Designing a minibinder against the transcriptional regulator PerR

The target is the transcriptional regulator PerR from Moorellaceae.

Target sequence: MPAGTVLDLGKFQESERRLTPQRQAVLKAFLELSQEHPTAEAIYQAARRHCPTVGIATVYRSLDLFVQMGLIQKVPSLNGTARYETQKVPHNHFVCLKCGRIYEFDKRPVVDKNIEKEGFEVISSSTVCFGYCPACRQ

Starting binder sequence: NLEEEFAKRMLPFEEDGELKVLFRALSREEILRLFNDPGIVFRYRNRYYRITPKARRIGSLYVFTLEEIEEPQ

Predicted complex (target, then binder):
């Protein structure tokens, strides 16, 4: 039989990165809510359906891990409350200063080409605008 | 190597008795290779798996389902 390629899914799952039942519940909850820019609290409430013993601290640690792995990213919001989304192609966010709603626009943010010319590797980029949405303008 | 480059971007999880993988693909060629190379086998917790056609895209990420197989010889 020809030699095959074996992808060892556990090789890079060190103790802090191991997917425990609680971390799996957090991942599943995020995937269910991913299009809604969920907060950690929303993810926590959803994760309890998958693992009733999950704690809020585990939710934050799991989300931080998923951010470090490049699977999800934090979205800026009013008052510092973090919201999360899937890692996407670079795009723009708009945050309404009155209602707090986050809008997405799919155009790529302009990245200064000199960054790459200087030898930096760009992994992700985003642009955040703050102002008033059409409903909140006067 | 290629095995390490792929595995680093894969996050296994279990859902409804199935093993699934959340994968951040850097190109379409990586996805085509995973689905079209019958020699690619996955190992997780001392069990072996192959990829199935059951997959979906979520933003820039892919979720695909694995099925258990006998240990390759």
């Amino acid at each position: 039989m020809p030699a095959g390629t074996v992808l060892d899914l556990g090789k890079f799952q060190e103790s802090e990165r191991r997917l425990t039942p609680q971390r799996q519940a957090v991942l599943k909850a995020f995937l269910e809510l991913s299009q809604e820019h969920p907060t950690a609290e929303a993810i926590y409430q959803a994760a309890r359906r998958h693992c009733p013993t999950v704690g809020i601290a585990t939710v934050y640690r799991s989300l931080d891990l998923f951010v470090q792995m490049g699977l999800i990213q934090k979205v800026p919001s009013l008052n510092g409350t973090a919201r999360y989304e899937t890692q996407k192609v670079p795009h723009n966010h708009f945050v309404c200063l009155k209602c707090g709603r986050i809008y997405e626009f799919d155009k790529r943010p302009v990245v200064d080409k000199n960054i790459e010319k200087e030898g930096f590797e760009v992994i992700s980029s985003s642009t955040v605008c703050f102002g008033y949405c059409p409903a909140c303008r006067q | 190597n290629l095995e390490e480059e792929f595995a680093k971007r894969m996050l296994p999880f279990e859902e409804d008795g199935e093993l699934k993988v959340l994968f951040r693909a850097l190109s379409r060629e990586e996805i085509l290779r995973l689905f079209n190379d019958p020699g690619i086998v996955f190992r997780y917790r001392n069990r072996y798996y192959r990829i199935t056609p059951k997959a979906r895209r979520i933003g820039s990420l892919y979720v695909f389902t694995l099925e258990e197989i006998e240990e390759p010889q």

All structures and effects on binding described here come from computation rather than measurement.

The first mutant changes the binder from A to Q at position 7, G to N at 39 and I to V at 58. It scores above the starting design and becomes the parent. In the first helix, A7 touches only target F12, whereas the longer Q7 also reaches target L7 and hydrogen-bonds to the backbone of D8. Loop residue 39 keeps its backbone bond to target T5, and strand residue 58 trades target T86 for L31. The new hydrogen bond may help, but its effect is not isolated.

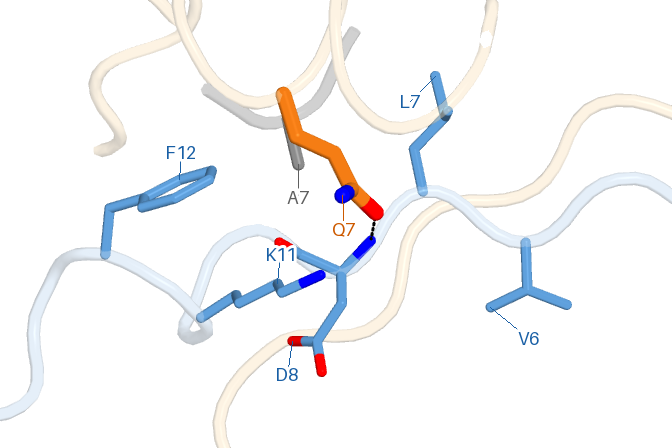
A to Q at position 7 near target L7, D8 and F12, with the old side chain gray, the new one orange and the target blue. Here and below, any dashes link polar atoms that lie close in one sampled model; the text follows the consensus of the predictions, so the two can differ.

Next come P to S at position 12, E to P at 14, V to I at 41 and R to L at 43. The mutant ranks far lower and cannot be placed reliably on the target, so it is dropped. In the parent, E14 in the first strand hydrogen-bonds through its backbone to target Q24 and K28, and proline could distort that stretch. In the third strand, leucine cannot reproduce the salt bridge from R43 to target D8.

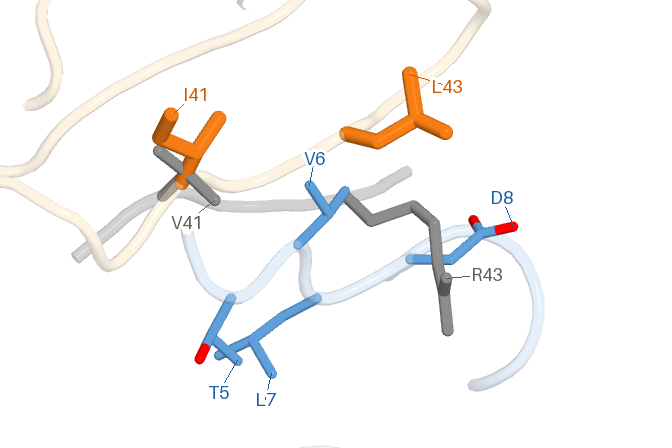
R to L at position 43 and V to I at 41, with target T5, V6, L7 and D8.

Changing N to S at position 1 and Y to D at 44 is predicted to be helpful, and both are kept. Neither terminal residue makes a lasting contact. At the end of the third strand, D44 lies against target L9 just as the tyrosine does, so a ring appears unnecessary. Binder F13 and L61 gain contacts elsewhere, but the cause of the improvement is unclear.

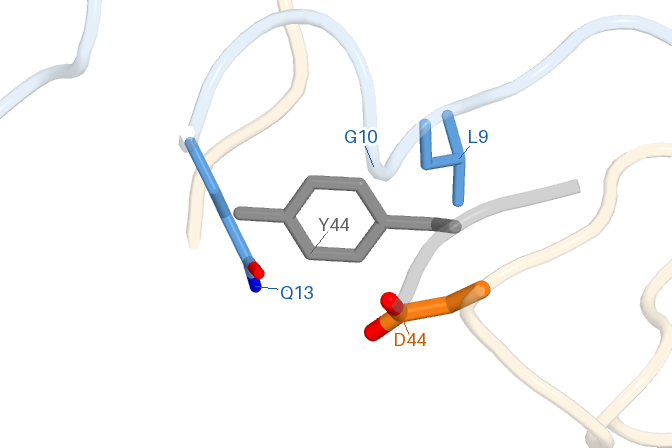
Y to D at position 44, with target L9, G10 and Q13.

With K to R at position 8, M to A at 10, L to V at 11 and P to A at 12, the binder is predicted to bind more tightly, making this the new parent. Helix residue R8 and strand residue A10 now form backbone hydrogen bonds with target R17, and V11 sits among target L19, M69 and L71. A12 pairs backbone to backbone with target R17 and L19, while binder D44 gains a salt bridge to target R18. Alanine has the backbone NH that proline lacks, and the smaller side chains plausibly let this strand approach the target loop.

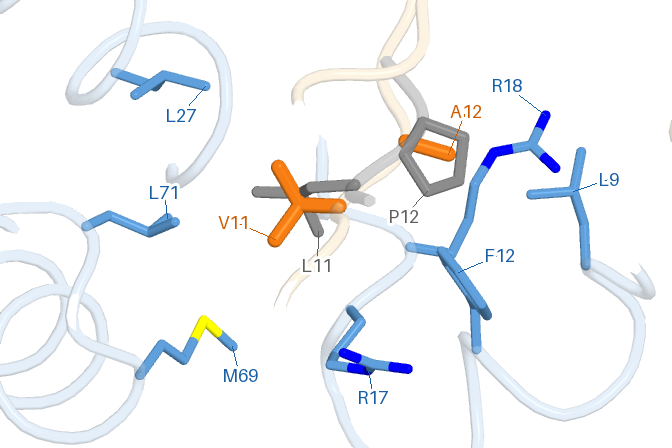
L to V at position 11 and P to A at 12, with target F12, R17, R18, M69 and L71.

A mutant with E to F at position 15, V to A at 41, F to H at 42 and V to I at 58 scores far below the parent and is discarded. Its binding mode is uncertain. In the parent, these strand residues touch target K28, V6, L7 and L31, respectively. Shrinking V41 and making F42 more polar may weaken the hydrophobic cover over target V6 and L7.

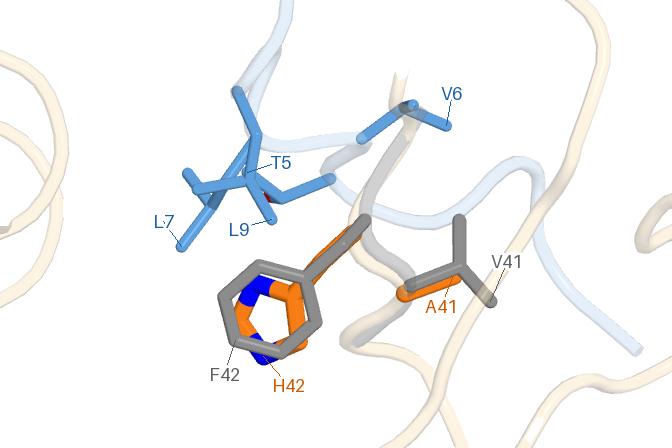
V to A at position 41 and F to H at 42, with target T5, V6, L7 and L9.

The combination of A to Q at position 10, F to Y at 13, R to M at 24 and D to I at 44 is predicted to be very harmful, and the parent stays. No dependable complex emerges. The parent's F13 rests among target L19, Q24, L27 and K28, where an added hydroxyl might fit poorly. Isoleucine at 44 also removes the charge that pairs with target R18.

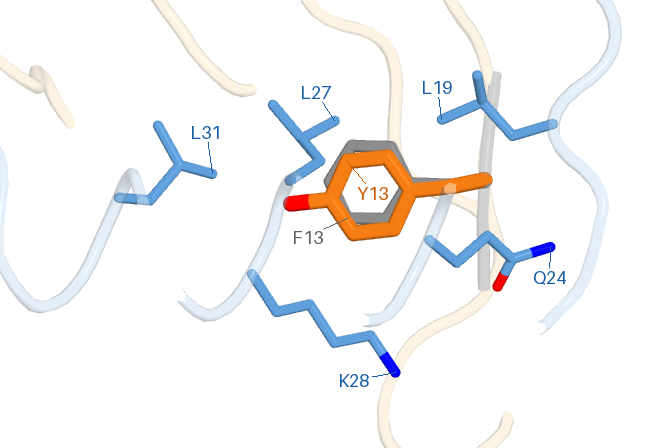
F to Y at position 13, with target L19, Q24, L27 and K28.

Mutating L to M at position 19 and I to T at 40 ranks the binder far lower, so neither is kept. Residue 19, in the second strand, only grazes target L9 in either form. In the third strand, I40 lies against target L7, which the smaller, polar threonine merely brushes. Binder A10 and A12 also lose target F12, suggesting a shift beyond the mutated sites.

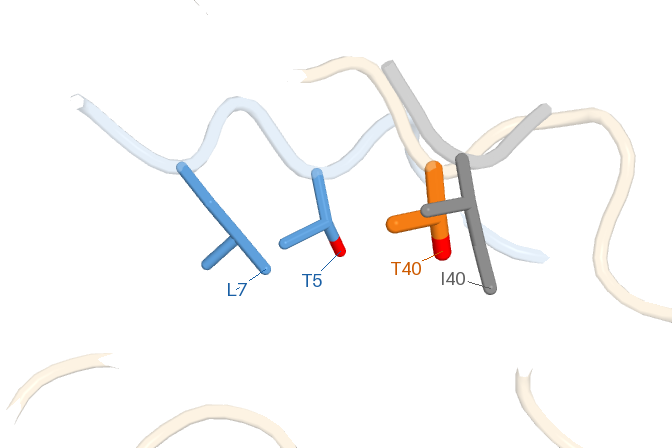
I to T at position 40, with target T5 and L7.

After F to V at position 42 and R to K at 43, the design is predicted to bind more weakly and is set aside. V42 still touches target L7 and adds L9. K43 preserves the backbone bonds to both, but loses the salt bridge to target D8. Lysine's shorter reach may be responsible, although binder V41 also loses contact with target V6.

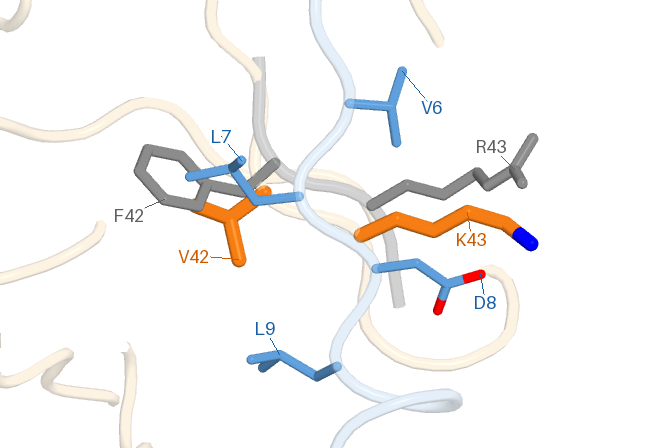
R to K at position 43 and F to V at 42, with target V6, L7, D8 and L9.

Now consider A to I at position 10, L to F at 22 and Q to W at 73. This mutant scores far below the parent, which is retained, and its placement is doubtful. A10 normally lies close to target F12 and R17, and L22 in the second strand fits against target L27, L31 and L71. Extra bulk could crowd either site. Terminal Q73 has little contact to lose.

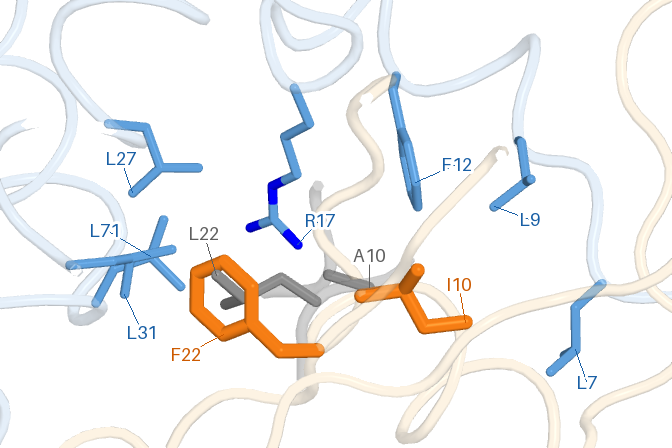
A to I at position 10 and L to F at 22, with target F12, R17, L27, L31 and L71.

Replacing A with D at position 25 and Y with W at 48 gives a design that ranks higher and takes over as parent. Neither old residue holds a steady contact. Loop residue D25 only skims target Q87, but W48 in the fourth strand reaches target V6. Its larger ring plausibly extends the hydrophobic interface. Binder L2 also gains target T5, and binder R24 hydrogen-bonds to the backbone of target M69.

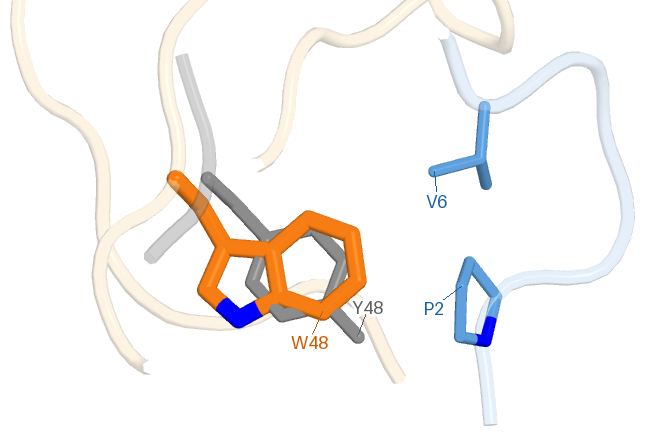
Y to W at position 48, with target P2 and V6.

The pair V to F at position 11 and Q to H at 73 is predicted to be strongly harmful and is rejected. F11 keeps target R17, M69 and L71 but loses L19, perhaps because the ring cannot settle where valine does. H73 gives up only faint contact with the target's N-terminus.

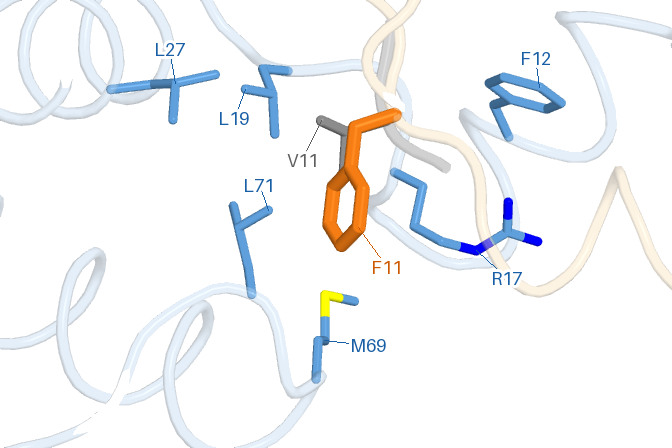
V to F at position 11, with target R17, L19, M69 and L71.

With Q to R at position 7, F to E at 13 and N to S at 39, the mutant ranks far below the parent and is not kept. The model finds no convincing arrangement. Q7 lies beside target K11, which arginine could repel, and glutamate at 13 replaces a ring with a charge next to target L19 and L27. The parent's N39 binds through its backbone, which serine could in principle also do.

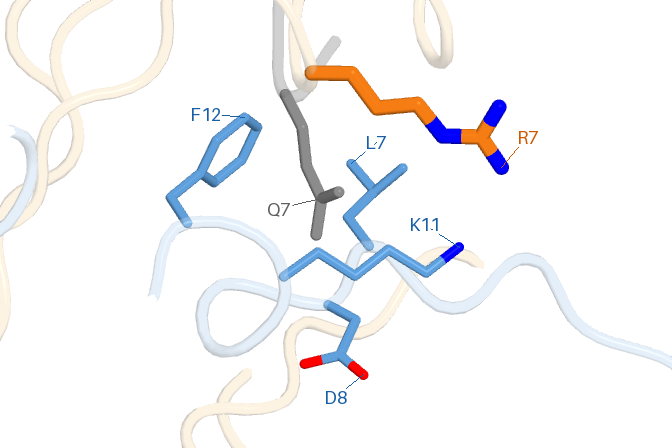
Q to R at position 7, with target L7, D8, K11 and F12.

L to V at position 22 together with V to W at 41 is predicted to bind much more weakly, leaving the parent in place. The shorter V22 loses target L31 and hardly reaches L27. W41 keeps its backbone bonds to target T5 and L7, but its side chain meets target P2 and A3 instead of V6. Both changes appear to give up useful hydrophobic contact.

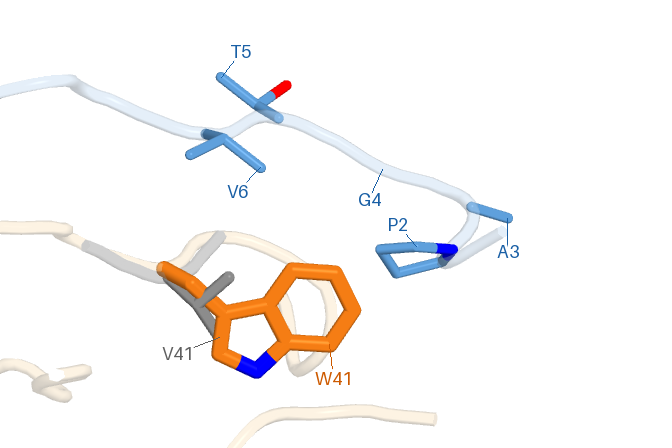
V to W at position 41, with target P2, A3, T5 and V6.

Another mutant carries Q to W at position 7, V to D at 41, R to E at 43 and W to V at 48. It scores far below the parent and is dropped, with no trustworthy bound structure. The parent's V41 and W48 both cover target V6, a job for which aspartate and the smaller valine seem ill suited. The new acids also lie near target D8 and may repel it.

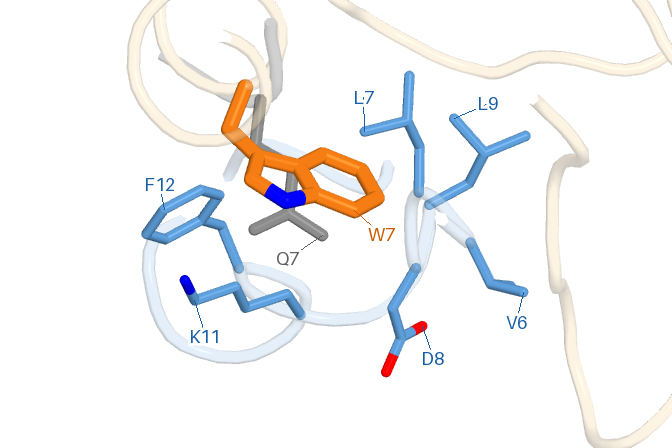
Q to W at position 7, with target L7, D8, K11 and F12.

Introducing R to W at position 8 and L to W at 19 is predicted to be very harmful, so the parent stands. R8 has a backbone bond to target R17 and a salt bridge to target E121, while W8 holds neither. W19 still touches target L9, as do several more binder residues, but binder A10, V11 and A12 lose interactions with target R17. Added hydrophobic contact apparently does not make up for loosening that loop.

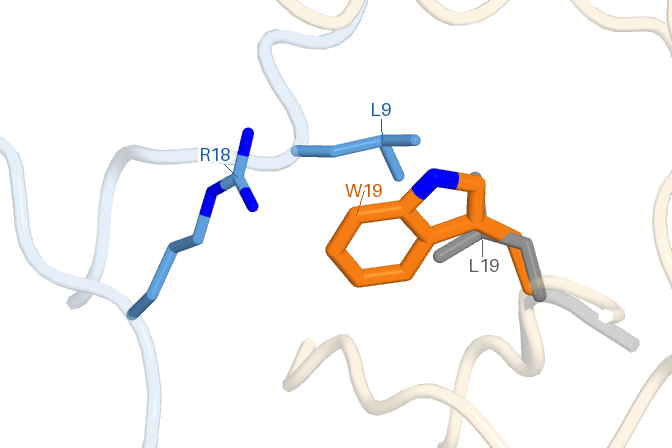
L to W at position 19, with target L9 and R18.

R to P at position 9 with L to A at 61 ranks far lower and is discarded, and the complex cannot be modelled with confidence. R9 makes only glancing contact with target R17, but proline could disturb the helix just before the first binding strand. Alanine at 61, in the sixth strand, is probably too short to replace leucine against target L71 and T86.

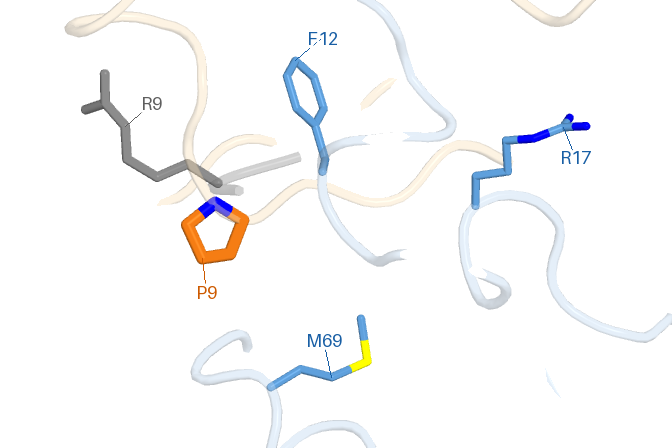
R to P at position 9, with target F12, R17 and M69.

The mutations E to N at position 14, I to L at 40 and V to W at 41 score far below the parent and are not adopted. N14 keeps the backbone bonds to target Q24 and K28, and L40 touches target T5. W41 again leaves target V6 for P2. That shift recurs with different accompanying mutations, which casts suspicion on tryptophan here without isolating it.

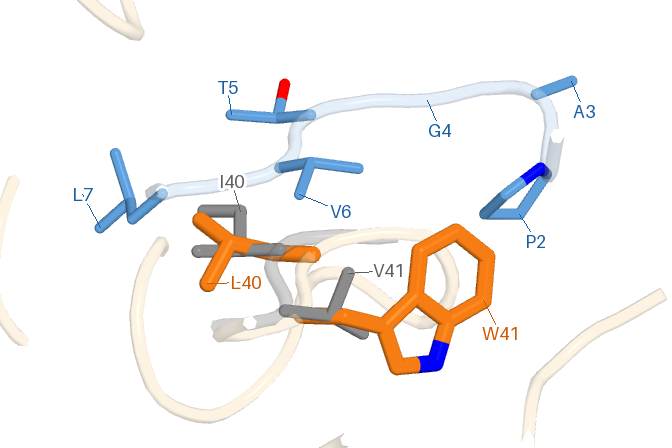
V to W at position 41 and I to L at 40, with target P2, T5, V6 and L7.

Changing E to S at position 5, A to L at 10 and R to D at 45 is predicted to weaken binding greatly, and the parent is kept. Helix position 5 and loop position 45 have no lasting target contact before or after. L10 meets target L7, losing F12 and the backbone bond to R17, and binder A12 loses target F12 and R18. The starting methionine also lacks that backbone bond, so a small residue at 10 seems to favor it.

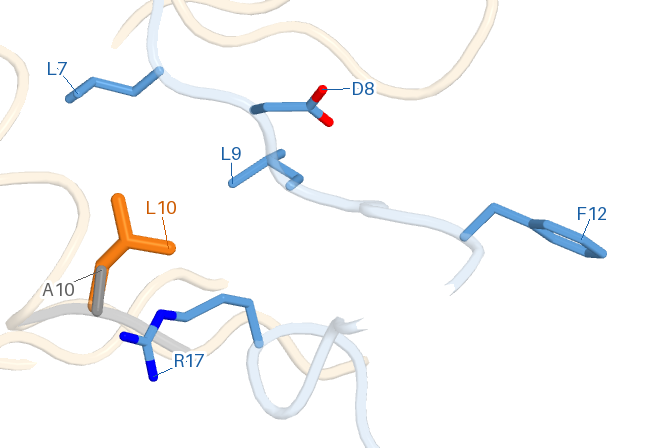
A to L at position 10, with target L7, F12 and R17.

The best design is the parent formed by adding D25 and W48. It ranks far above the start, and its predicted interface is confident.

Final binder sequence: SLEEEFQRRAVAFEEDGELKVLFRDLSREEILRLFNDPNIVFRDRNRWYRITPKARRVGSLYVFTLEEIEEPQ

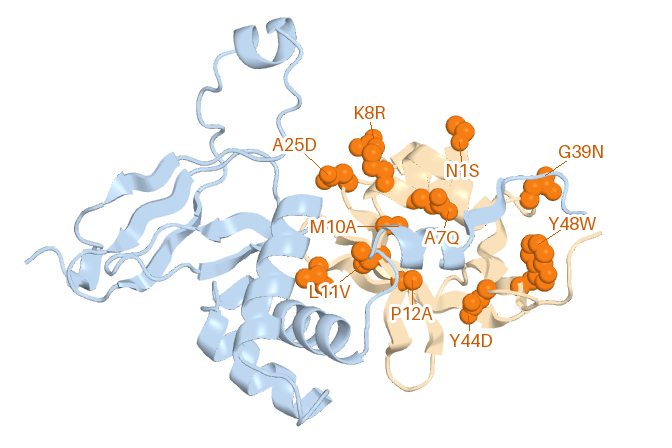
The final complex, with the target pale blue, the binder pale orange and side chains that differ from the start as orange spheres.

The predictions favor a binder that offers this target two stretches of backbone pairing. Binder positions 39, 41 and 43 bond along target T5 to L9, with V41 and W48 covering target V6 and F42 against L7. Binder positions 8 to 12 hold target R17 to L19, and seem to need compact side chains at A10, V11 and A12. Around these, the models favor an aromatic F13 by target L19 and L27, leucine at 22 against target L27 and L31, and leucine at 61 against target L71. Charges are best matched, with binder R8 facing target E121, D44 facing R18, and arginine at 43 near D8.

The predictions argue against bulk at binder positions 10, 11 and 41, charged or polar replacements in the hydrophobic patches, and proline in or just before the first strand. Because the mutations were made in groups, these preferences for single positions remain inferences.